Interviewer: The target is a Gfo/Idh/MocA family oxidoreductase: MANIGLIGTGTIGSGVIKILKKNSDLIRKRAGVEINLKKVCDVKLENAKKLGIGKENLTTDYNDILNDKEIDIVVELIGGYEPAKTIILKAMQKGKHVVSANKAVIAKFGPELFEAAQKNKVNFYFEAAVGGCIPILNALQGNYQAERINA

The starting minibinder is: MEEELEREFDELEEKYPDDVIRPFMIIFDLIKVFEKMKKKEFDFADLLEAIIELMKEEEKENQ

Predicted structure:
Amino acid sequence: MANIGLIGTGTIGSGVIKILKKNSDLIRKRAGVEINLKKVCDVKLENAKKLGIGKENLTTDYNDILNDKEIDIVVELIGGYEPAKTIILKAMQKGKHVVSANKAVIAKFGPELFEAAQKNKVNFYFEAAVGGCIPILNALQGNYQAERINA
Amino acid sequence: MEEELEREFDELEEKYPDDVIRPFMIIFDLIKVFEKMKKKEFDFADLLEAIIELMKEEEKENQ
Repeated sequence: MANIGLIGTGTIGSGVIKILKKNSDLIRKRAGVEINLKKVCDVKLENAKKLGIGKENLTTDYNDILNDKEIDIVVELIGGYEPAKTIILKAMQKGKHVVSANKAVIAKFGPELFEAAQKNKVNFYFEAAVGGCIPILNALQGNYQAERINA
Repeated sequence: MEEELEREFDELEEKYPDDVIRPFMIIFDLIKVFEKMKKKEFDFADLLEAIIELMKEEEKENQ
């Protein structure tokens, strides 16, 4: 079971929540993973509440995710440079893996973020930021080991 | 079989806008992280098939 802290409930974040709630059985059967959405963070909680996220799993302070020792993976869906960069770096420093769809922060600060992931021995994946192209996925399996570097 | 799955994924990707596709790519990345955490081996073809199946299930519910 993987415990997830999701930060950002815009279009992409809401989509992730919907898929996880509707397809947990399929994901478990086909991929052999149980994904637990433990905490959801946004400055506005209306979208997450409408999607059925209970009050105990909601926060407006991303530090509640970063400081939760049971959260293994942070999903960053805020966009922009800050606070997204700070969140990613702090998550890595606390030993959490990071998944992001943030083209801007990766394009500008990618090398720094990759170095931090390696230093802290965590994984940093961002296929959603690069558009999900299958040729890119195949290259990542073979030639882009640095983007999947072990910590 | 992997070539057929790649073609099928590309067709789905072309059919839908980015904001529909990108949540599935987040799920894809989460599964890859889980593999690393649990030392669980996964097959790229199995993962791709799972994502395609998720996209198709969402398509049925939205019709």

Designer: All structures and binding outcomes here are computed, not measured.

Interviewer: The first mutant has leucine in place of binder Ala50, which rests against target Arg30. What happens?

Designer: It is predicted to bind more tightly and becomes the template for further substitutions. Leucine keeps that contact and also reaches target Leu26, probably burying more nonpolar surface.

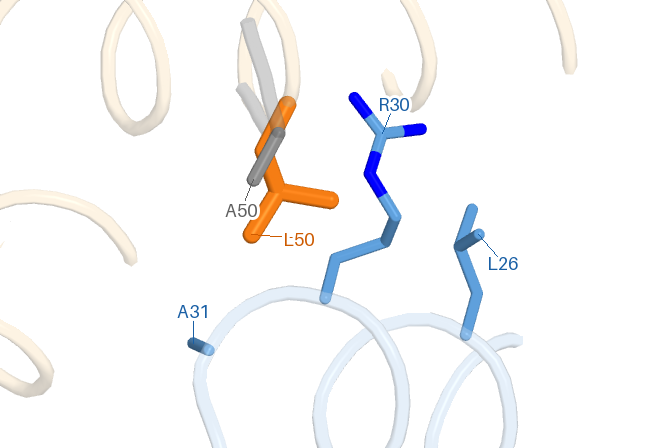
Leucine (orange) in place of Ala50 (gray), with target Leu26, Arg30 and Ala31 in blue. Each close-up shows one of several predicted models, with close polar atoms joined by dashes; the description keeps to bonds found in a majority of the models.

Interviewer: And alanine in place of Pro23, which touches target Ile12, Gly15 and Val16?

Designer: It ranks about the same, so the template stays. Alanine loses target Ile12, but binder Asp19 picks it up, which may compensate.

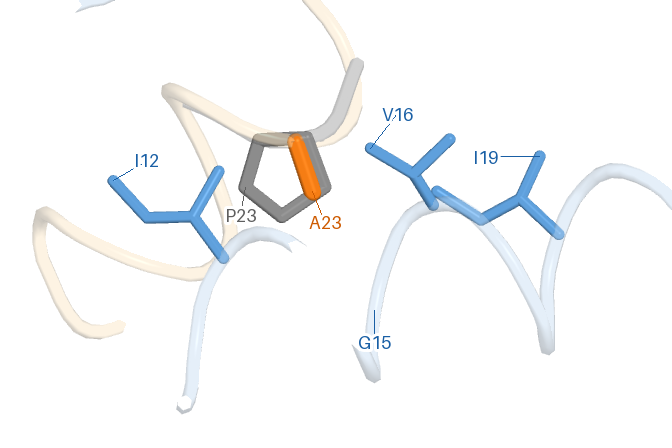
Alanine in place of Pro23, with target Ile12, Gly15 and Val16.

Interviewer: What about methionine in place of Leu54, which lies against target Ile19, Asn23 and Ile27?

Designer: Predicted binding is essentially unchanged, and leucine stays. Methionine retains the latter two contacts, so a similarly sized hydrophobic side chain seems to serve.

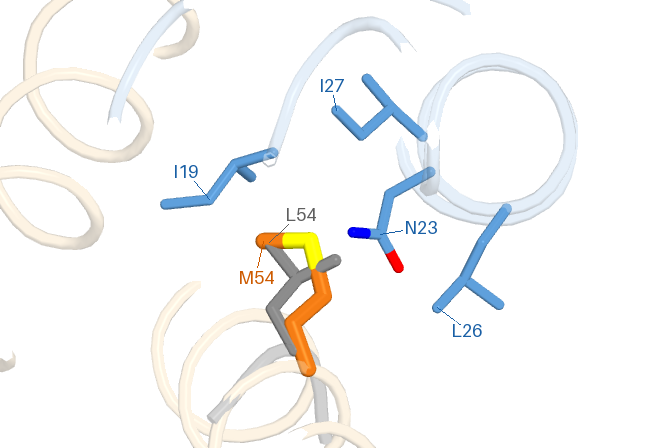
Methionine in place of Leu54, with target Ile19, Asn23 and Ile27.

Interviewer: Next come serine in place of Asp19, glutamate in place of Lys32 and valine in place of Phe42.

Designer: On the target, the aspartate touches Thr11, the lysine Tyr125, Leu140 and Tyr144, and the phenylalanine Ala31. The mutant ranks level with the template and is set aside. Serine grazes its partner, valine loses steady contact, and glutamate hydrogen-bonds to target Tyr125. The lost contacts may be minor, or offset by gains.

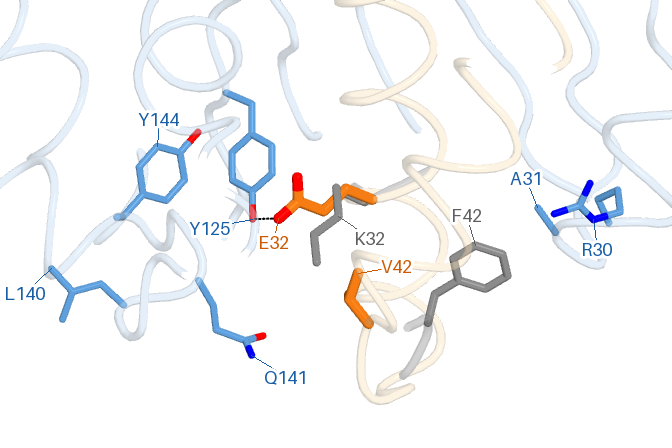
Glutamate and valine in place of Lys32 and Phe42, with target Ala31, Tyr125 and Tyr144.

Interviewer: How about aspartate in place of both Glu13 and Phe24, with tyrosine in place of Phe42?

Designer: The originals meet target Gly132, Ile19 and Ala31, respectively. This mutant ranks far worse, and the binder shifts. Asp13 moves to target Cys133 and Leu137, Tyr42 hydrogen-bonds to the backbone of target Ala31, and Asp24 hardly reaches target Ile19. A charge facing that hydrophobic residue is a plausible cause, though it is not isolated.

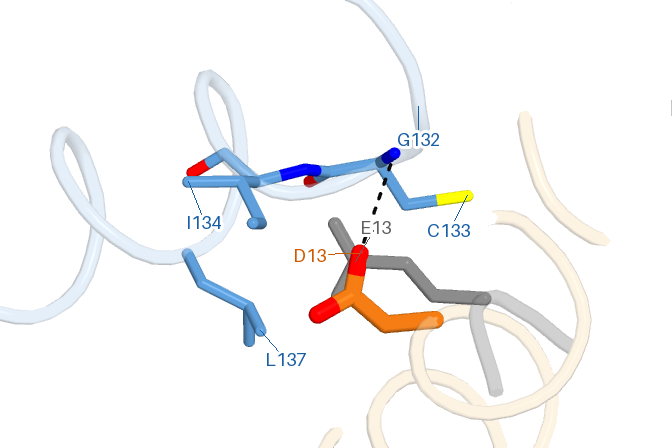
Aspartate in place of Glu13, with the old binder overlaid on the new pose and target Gly132, Cys133 and Leu137.

Interviewer: What of proline in place of Ile26, glutamine in place of Glu49 and aspartate in place of Glu58?

Designer: The isoleucine nestles among target Val16, Val75, Leu77, Val99 and Ala128, while the glutamates pair with target Arg30 and Lys18. The mutant is predicted to bind far more weakly. Both salt bridges go, and proline reaches only target Val16 and Ala128. It probably underfills the pocket and, lacking an amide hydrogen, may strain the binder's second helix.

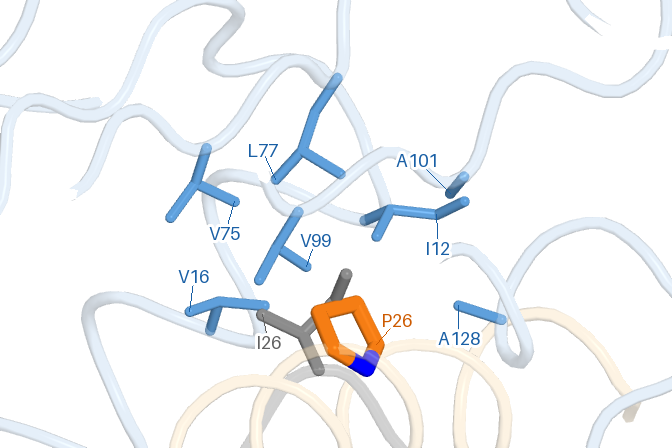
Proline in place of Ile26, with target Val16, Val75, Leu77, Val99 and Ala128.

Interviewer: And valine in place of Glu13, glutamine in place of binder Val33 and lysine in place of Leu54?

Designer: On the target, the glutamate hydrogen-bonds to the Gly132 backbone, the old valine meets Ile73, His97 and Tyr125, and the leucine meets Ile19, Asn23 and Ile27. The result ranks worse, with a shifted pose. Gln33 adds a hydrogen bond to target Asn123, but Val13 has no steady partner and Lys54 only hydrogen-bonds to target Asn23. The new bonds apparently fail to repay the losses.

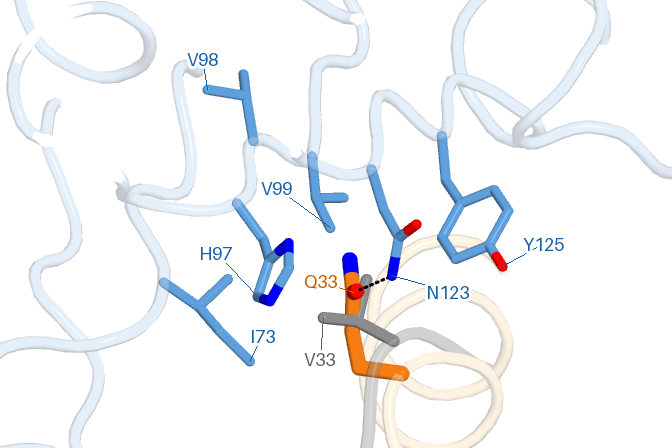
Glutamine in place of binder Val33, with target Ile73, His97, Asn123 and Tyr125.

Interviewer: Take tryptophan in place of Phe9, lysine in place of Phe42 and glutamine in place of Phe44.

Designer: The first ring touches target Ile136, the second target Ala31, and the third target Ile136, Leu137 and Leu140. This one is predicted to bind more weakly. Tryptophan meets target Ile134, lysine makes only glancing contact, and glutamine hydrogen-bonds to target Asn138. Trading two rings for polar groups may cost hydrophobic burial.

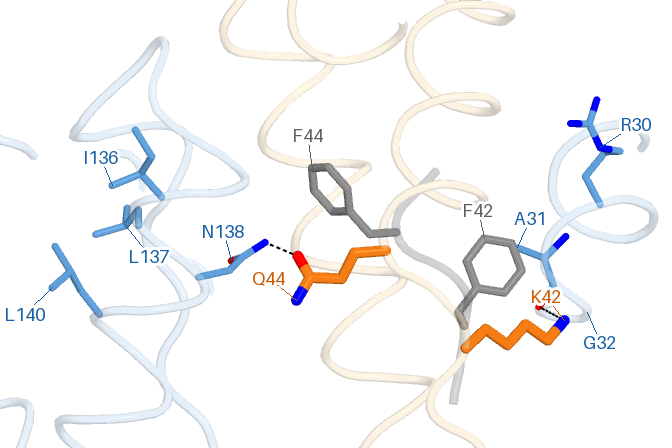
Glutamine and lysine in place of Phe44 and Phe42, with target Ala31, Leu137 and Asn138.

Interviewer: What follows from glutamate in place of both Asp29 and Met37, plus glutamine in place of Leu30?

Designer: Asp29 hydrogen-bonds to the target backbone at Glu127 and Ala128. Leu30 touches target Ile35 and Ile73, and Met37 target Asp72, Ile73 and His97. The mutant ranks far worse. Glu29 loses the backbone bonds and sits near the like charge of target Glu127, Gln30 meets target Val75, and Glu37 only brushes target His97. Lost bonds, repulsion and polar groups on a nonpolar surface could all contribute.

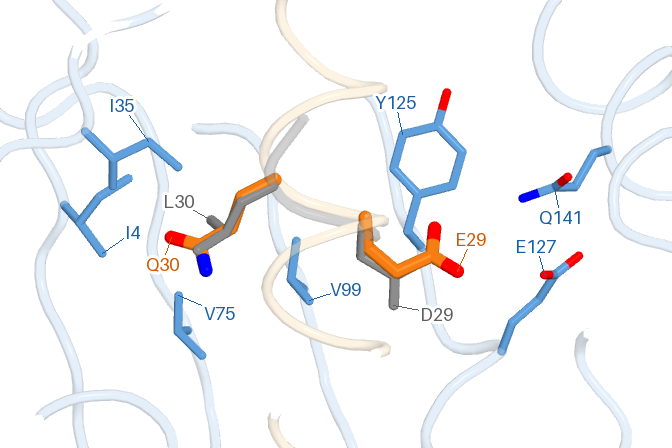
Glutamate and glutamine in place of Asp29 and Leu30, with target Val75, Val99, Tyr125 and Glu127.

Interviewer: Now valine in place of Pro23, glutamate in place of Lys40 and tryptophan in place of Leu50?

Designer: On the target, the proline sits against Ile12, Gly15 and Val16, the lysine skims Ala31 and Gly32, and the leucine covers Leu26 and Arg30. It ranks far worse. No reliable binding arrangement emerges, so contacts cannot explain why.

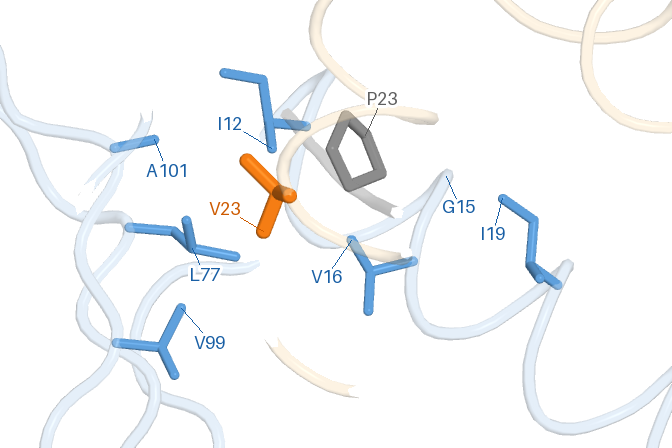
Valine in place of Pro23, with target Ile12, Gly15 and Val16.

Interviewer: And tyrosine in place of Glu13, glutamate in place of Met37 and phenylalanine in place of Leu54?

Designer: The originals contact target Gly132, the His97 patch and the Asn23 patch, respectively. The mutant is predicted to bind more weakly. Tyr13 hardly makes contact, Glu37 has no steady partner, and Phe54 keeps target Ile19 and Asn23 but loses Ile27. Glutamate again gives up methionine's packing, though any of the three could be responsible.

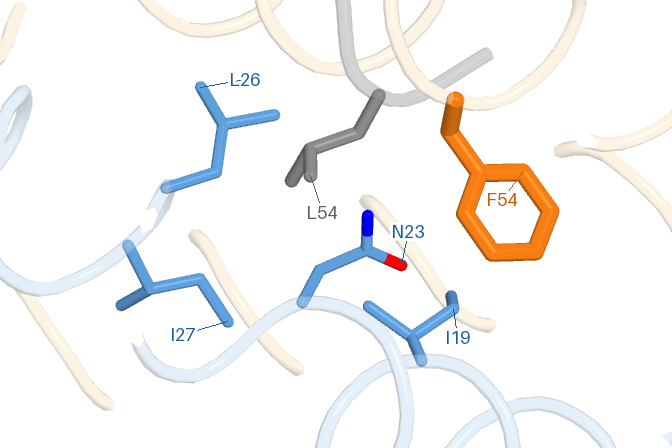
Phenylalanine in place of Leu54, with target Ile19, Asn23 and Ile27.

Interviewer: What about isoleucine in place of both binder Val33 and Glu35, with tyrosine in place of Phe44?

Designer: The valine touches target Ile73, His97 and Tyr125, the glutamate hydrogen-bonds to target Tyr144, and the phenylalanine meets target Ile136, Leu137 and Leu140. This ranks better and becomes the template. Binder Ile33 keeps valine's partners, binder Ile35 grazes target Val33, and Tyr44 lies against target Pro135 and Asn138. Binder Glu13 also gains a hydrogen bond to the backbone of target Cys133. Fuller packing at position 33 may help, but the credit cannot be divided.

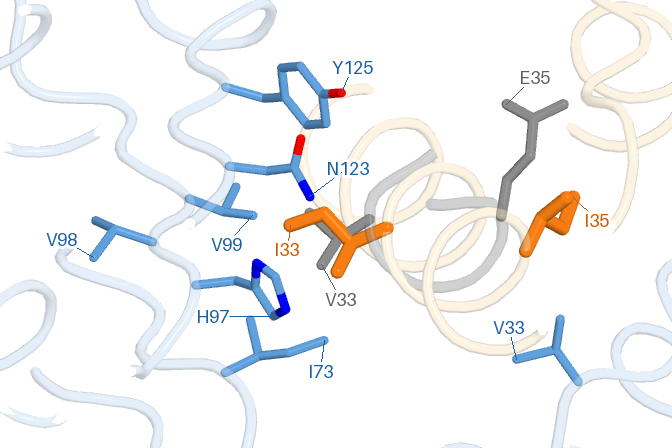
Isoleucine in place of binder Val33 and Glu35, with target Val33, Ile73, His97 and Tyr125.

Interviewer: How does tyrosine fare in place of Leu50, which covers target Leu26 and Arg30?

Designer: That alone makes the design rank far worse. On the target, tyrosine keeps Arg30 and hydrogen-bonds to the Ile27 backbone, but leaves Leu26. Binder Glu13 and Leu30 lose contacts too, suggesting that the bulky ring disturbs the wider fit.

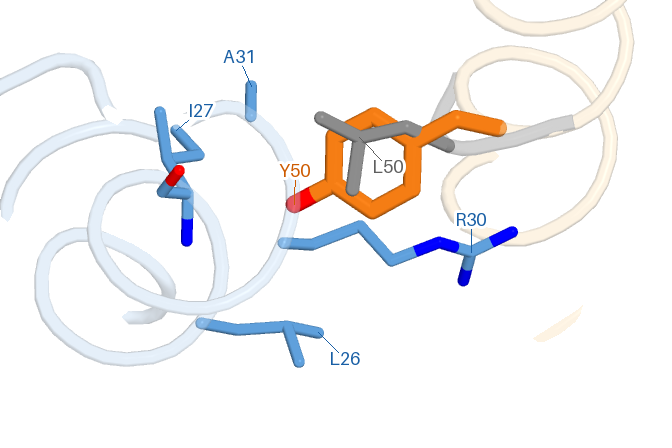
Tyrosine in place of Leu50, with target Leu26, Ile27 and Arg30.

Interviewer: And isoleucine in place of both Glu2 and Glu6, with glutamate in place of Lys32?

Designer: Glu2 has no steady partner, Glu6 touches target Ile134, and Lys32 meets target Tyr125 and Asn138. The ranking hardly moves, so the template stands. Ile2 reaches target Leu140, while Ile6 makes only faint contact. Glu32 pairs with target Arg148 but approaches target Glu127, so attraction and repulsion may cancel.

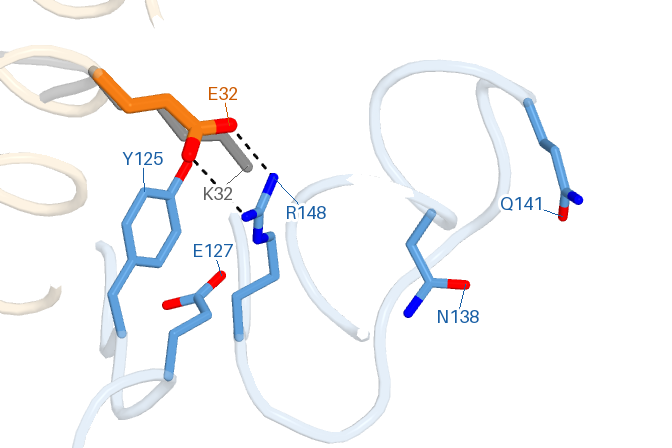
Glutamate in place of Lys32, with target Tyr125, Glu127 and Arg148.

Interviewer: Suppose glutamate in place of Lys32 comes with phenylalanine in place of Ile31 and threonine in place of Lys36?

Designer: Lys32 has the same partners, Ile31 touches target Ile27, and Lys36 hydrogen-bonds to target Tyr125. This combination ranks worse. Phenylalanine adds target Ala31 and Ile35, threonine loses the hydrogen bond, and glutamate nears target Glu127 without a salt bridge. Since Glu32 is tolerated in other mutants, its companions or its unrelieved repulsion here may be the cause.

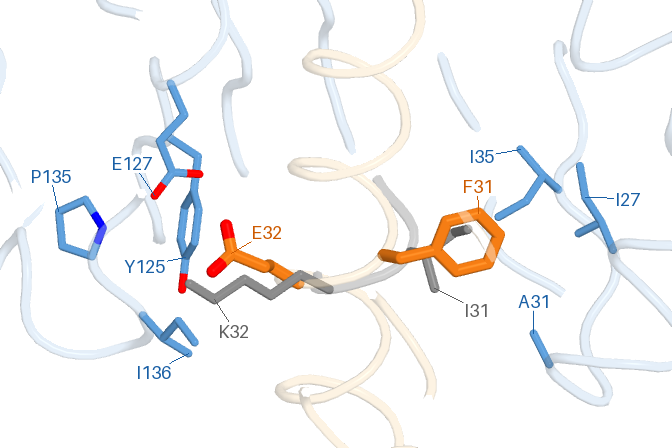
Phenylalanine and glutamate in place of Ile31 and Lys32, with target Ile27, Ala31, Tyr125 and Glu127.

Interviewer: What of tyrosine in place of Phe28, alanine in place of Phe34 and arginine in place of Lys40?

Designer: Phe28 touches target Pro135 and Asn138, Phe34 touches target Met1, Ala2 and Val33, and Lys40 has no steady partner. The mutant is predicted to bind more tightly and becomes the template. On the target, tyrosine rests against Glu127, alanine keeps only Val33, and arginine hydrogen-bonds to the Ala31 backbone. The new bond or reduced crowding may help, but neither is isolated.

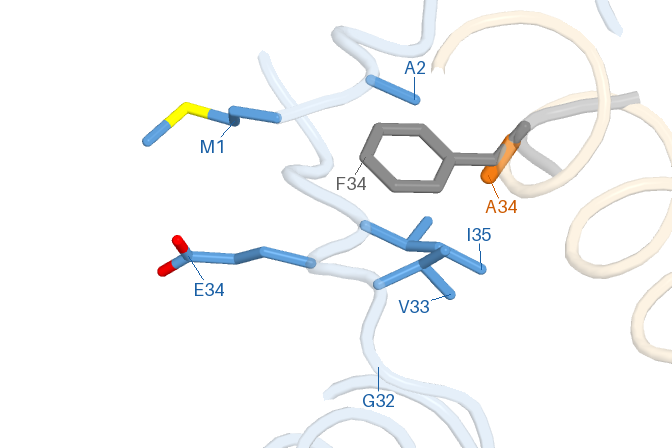
Alanine in place of Phe34, with target Met1, Ala2 and Val33.

Interviewer: Which design is best overall?

Designer: That one, which ranks far better than the start and has a confidently predicted interface. It carries Tyr28, Ile33, Ala34, Ile35, Arg40, Tyr44 and Leu50: MEEELEREFDELEEKYPDDVIRPFMIIYDLIKIAIKMKKREFDYADLLELIIELMKEEEKENQ

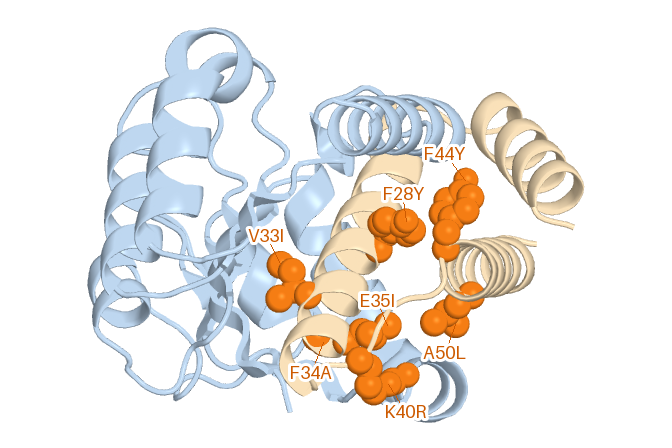
The final complex, with the target pale blue, the binder pale orange and side chains that differ from the start as orange spheres.

Interviewer: So what does this target want from a binder?

Designer: The predictions favor a hydrophobic face on the binder's second helix: Ile26 in the pocket around target Val75 and Val99, Leu30 and Ile33 against target Ile73, and Met37 beside target His97. They also favor polar side chains that reach the target's backbone, namely Glu13, Arg22, Asp29 and Arg40. Binder Glu53, Glu58 and Glu61 complement target Arg30 and Lys22. Much of this rests on modelled contacts and combined substitutions.

The clearest single preference is at binder position 50, where leucine against target Leu26 and Arg30 outranks both alanine and tyrosine. Binder positions 23 and 54 tolerate alanine and methionine, respectively. The predictions argue against large rings at 50 and, less certainly, against proline at 26, a longer acid at 29, and polar or charged side chains at 24, 30, 37 and 54.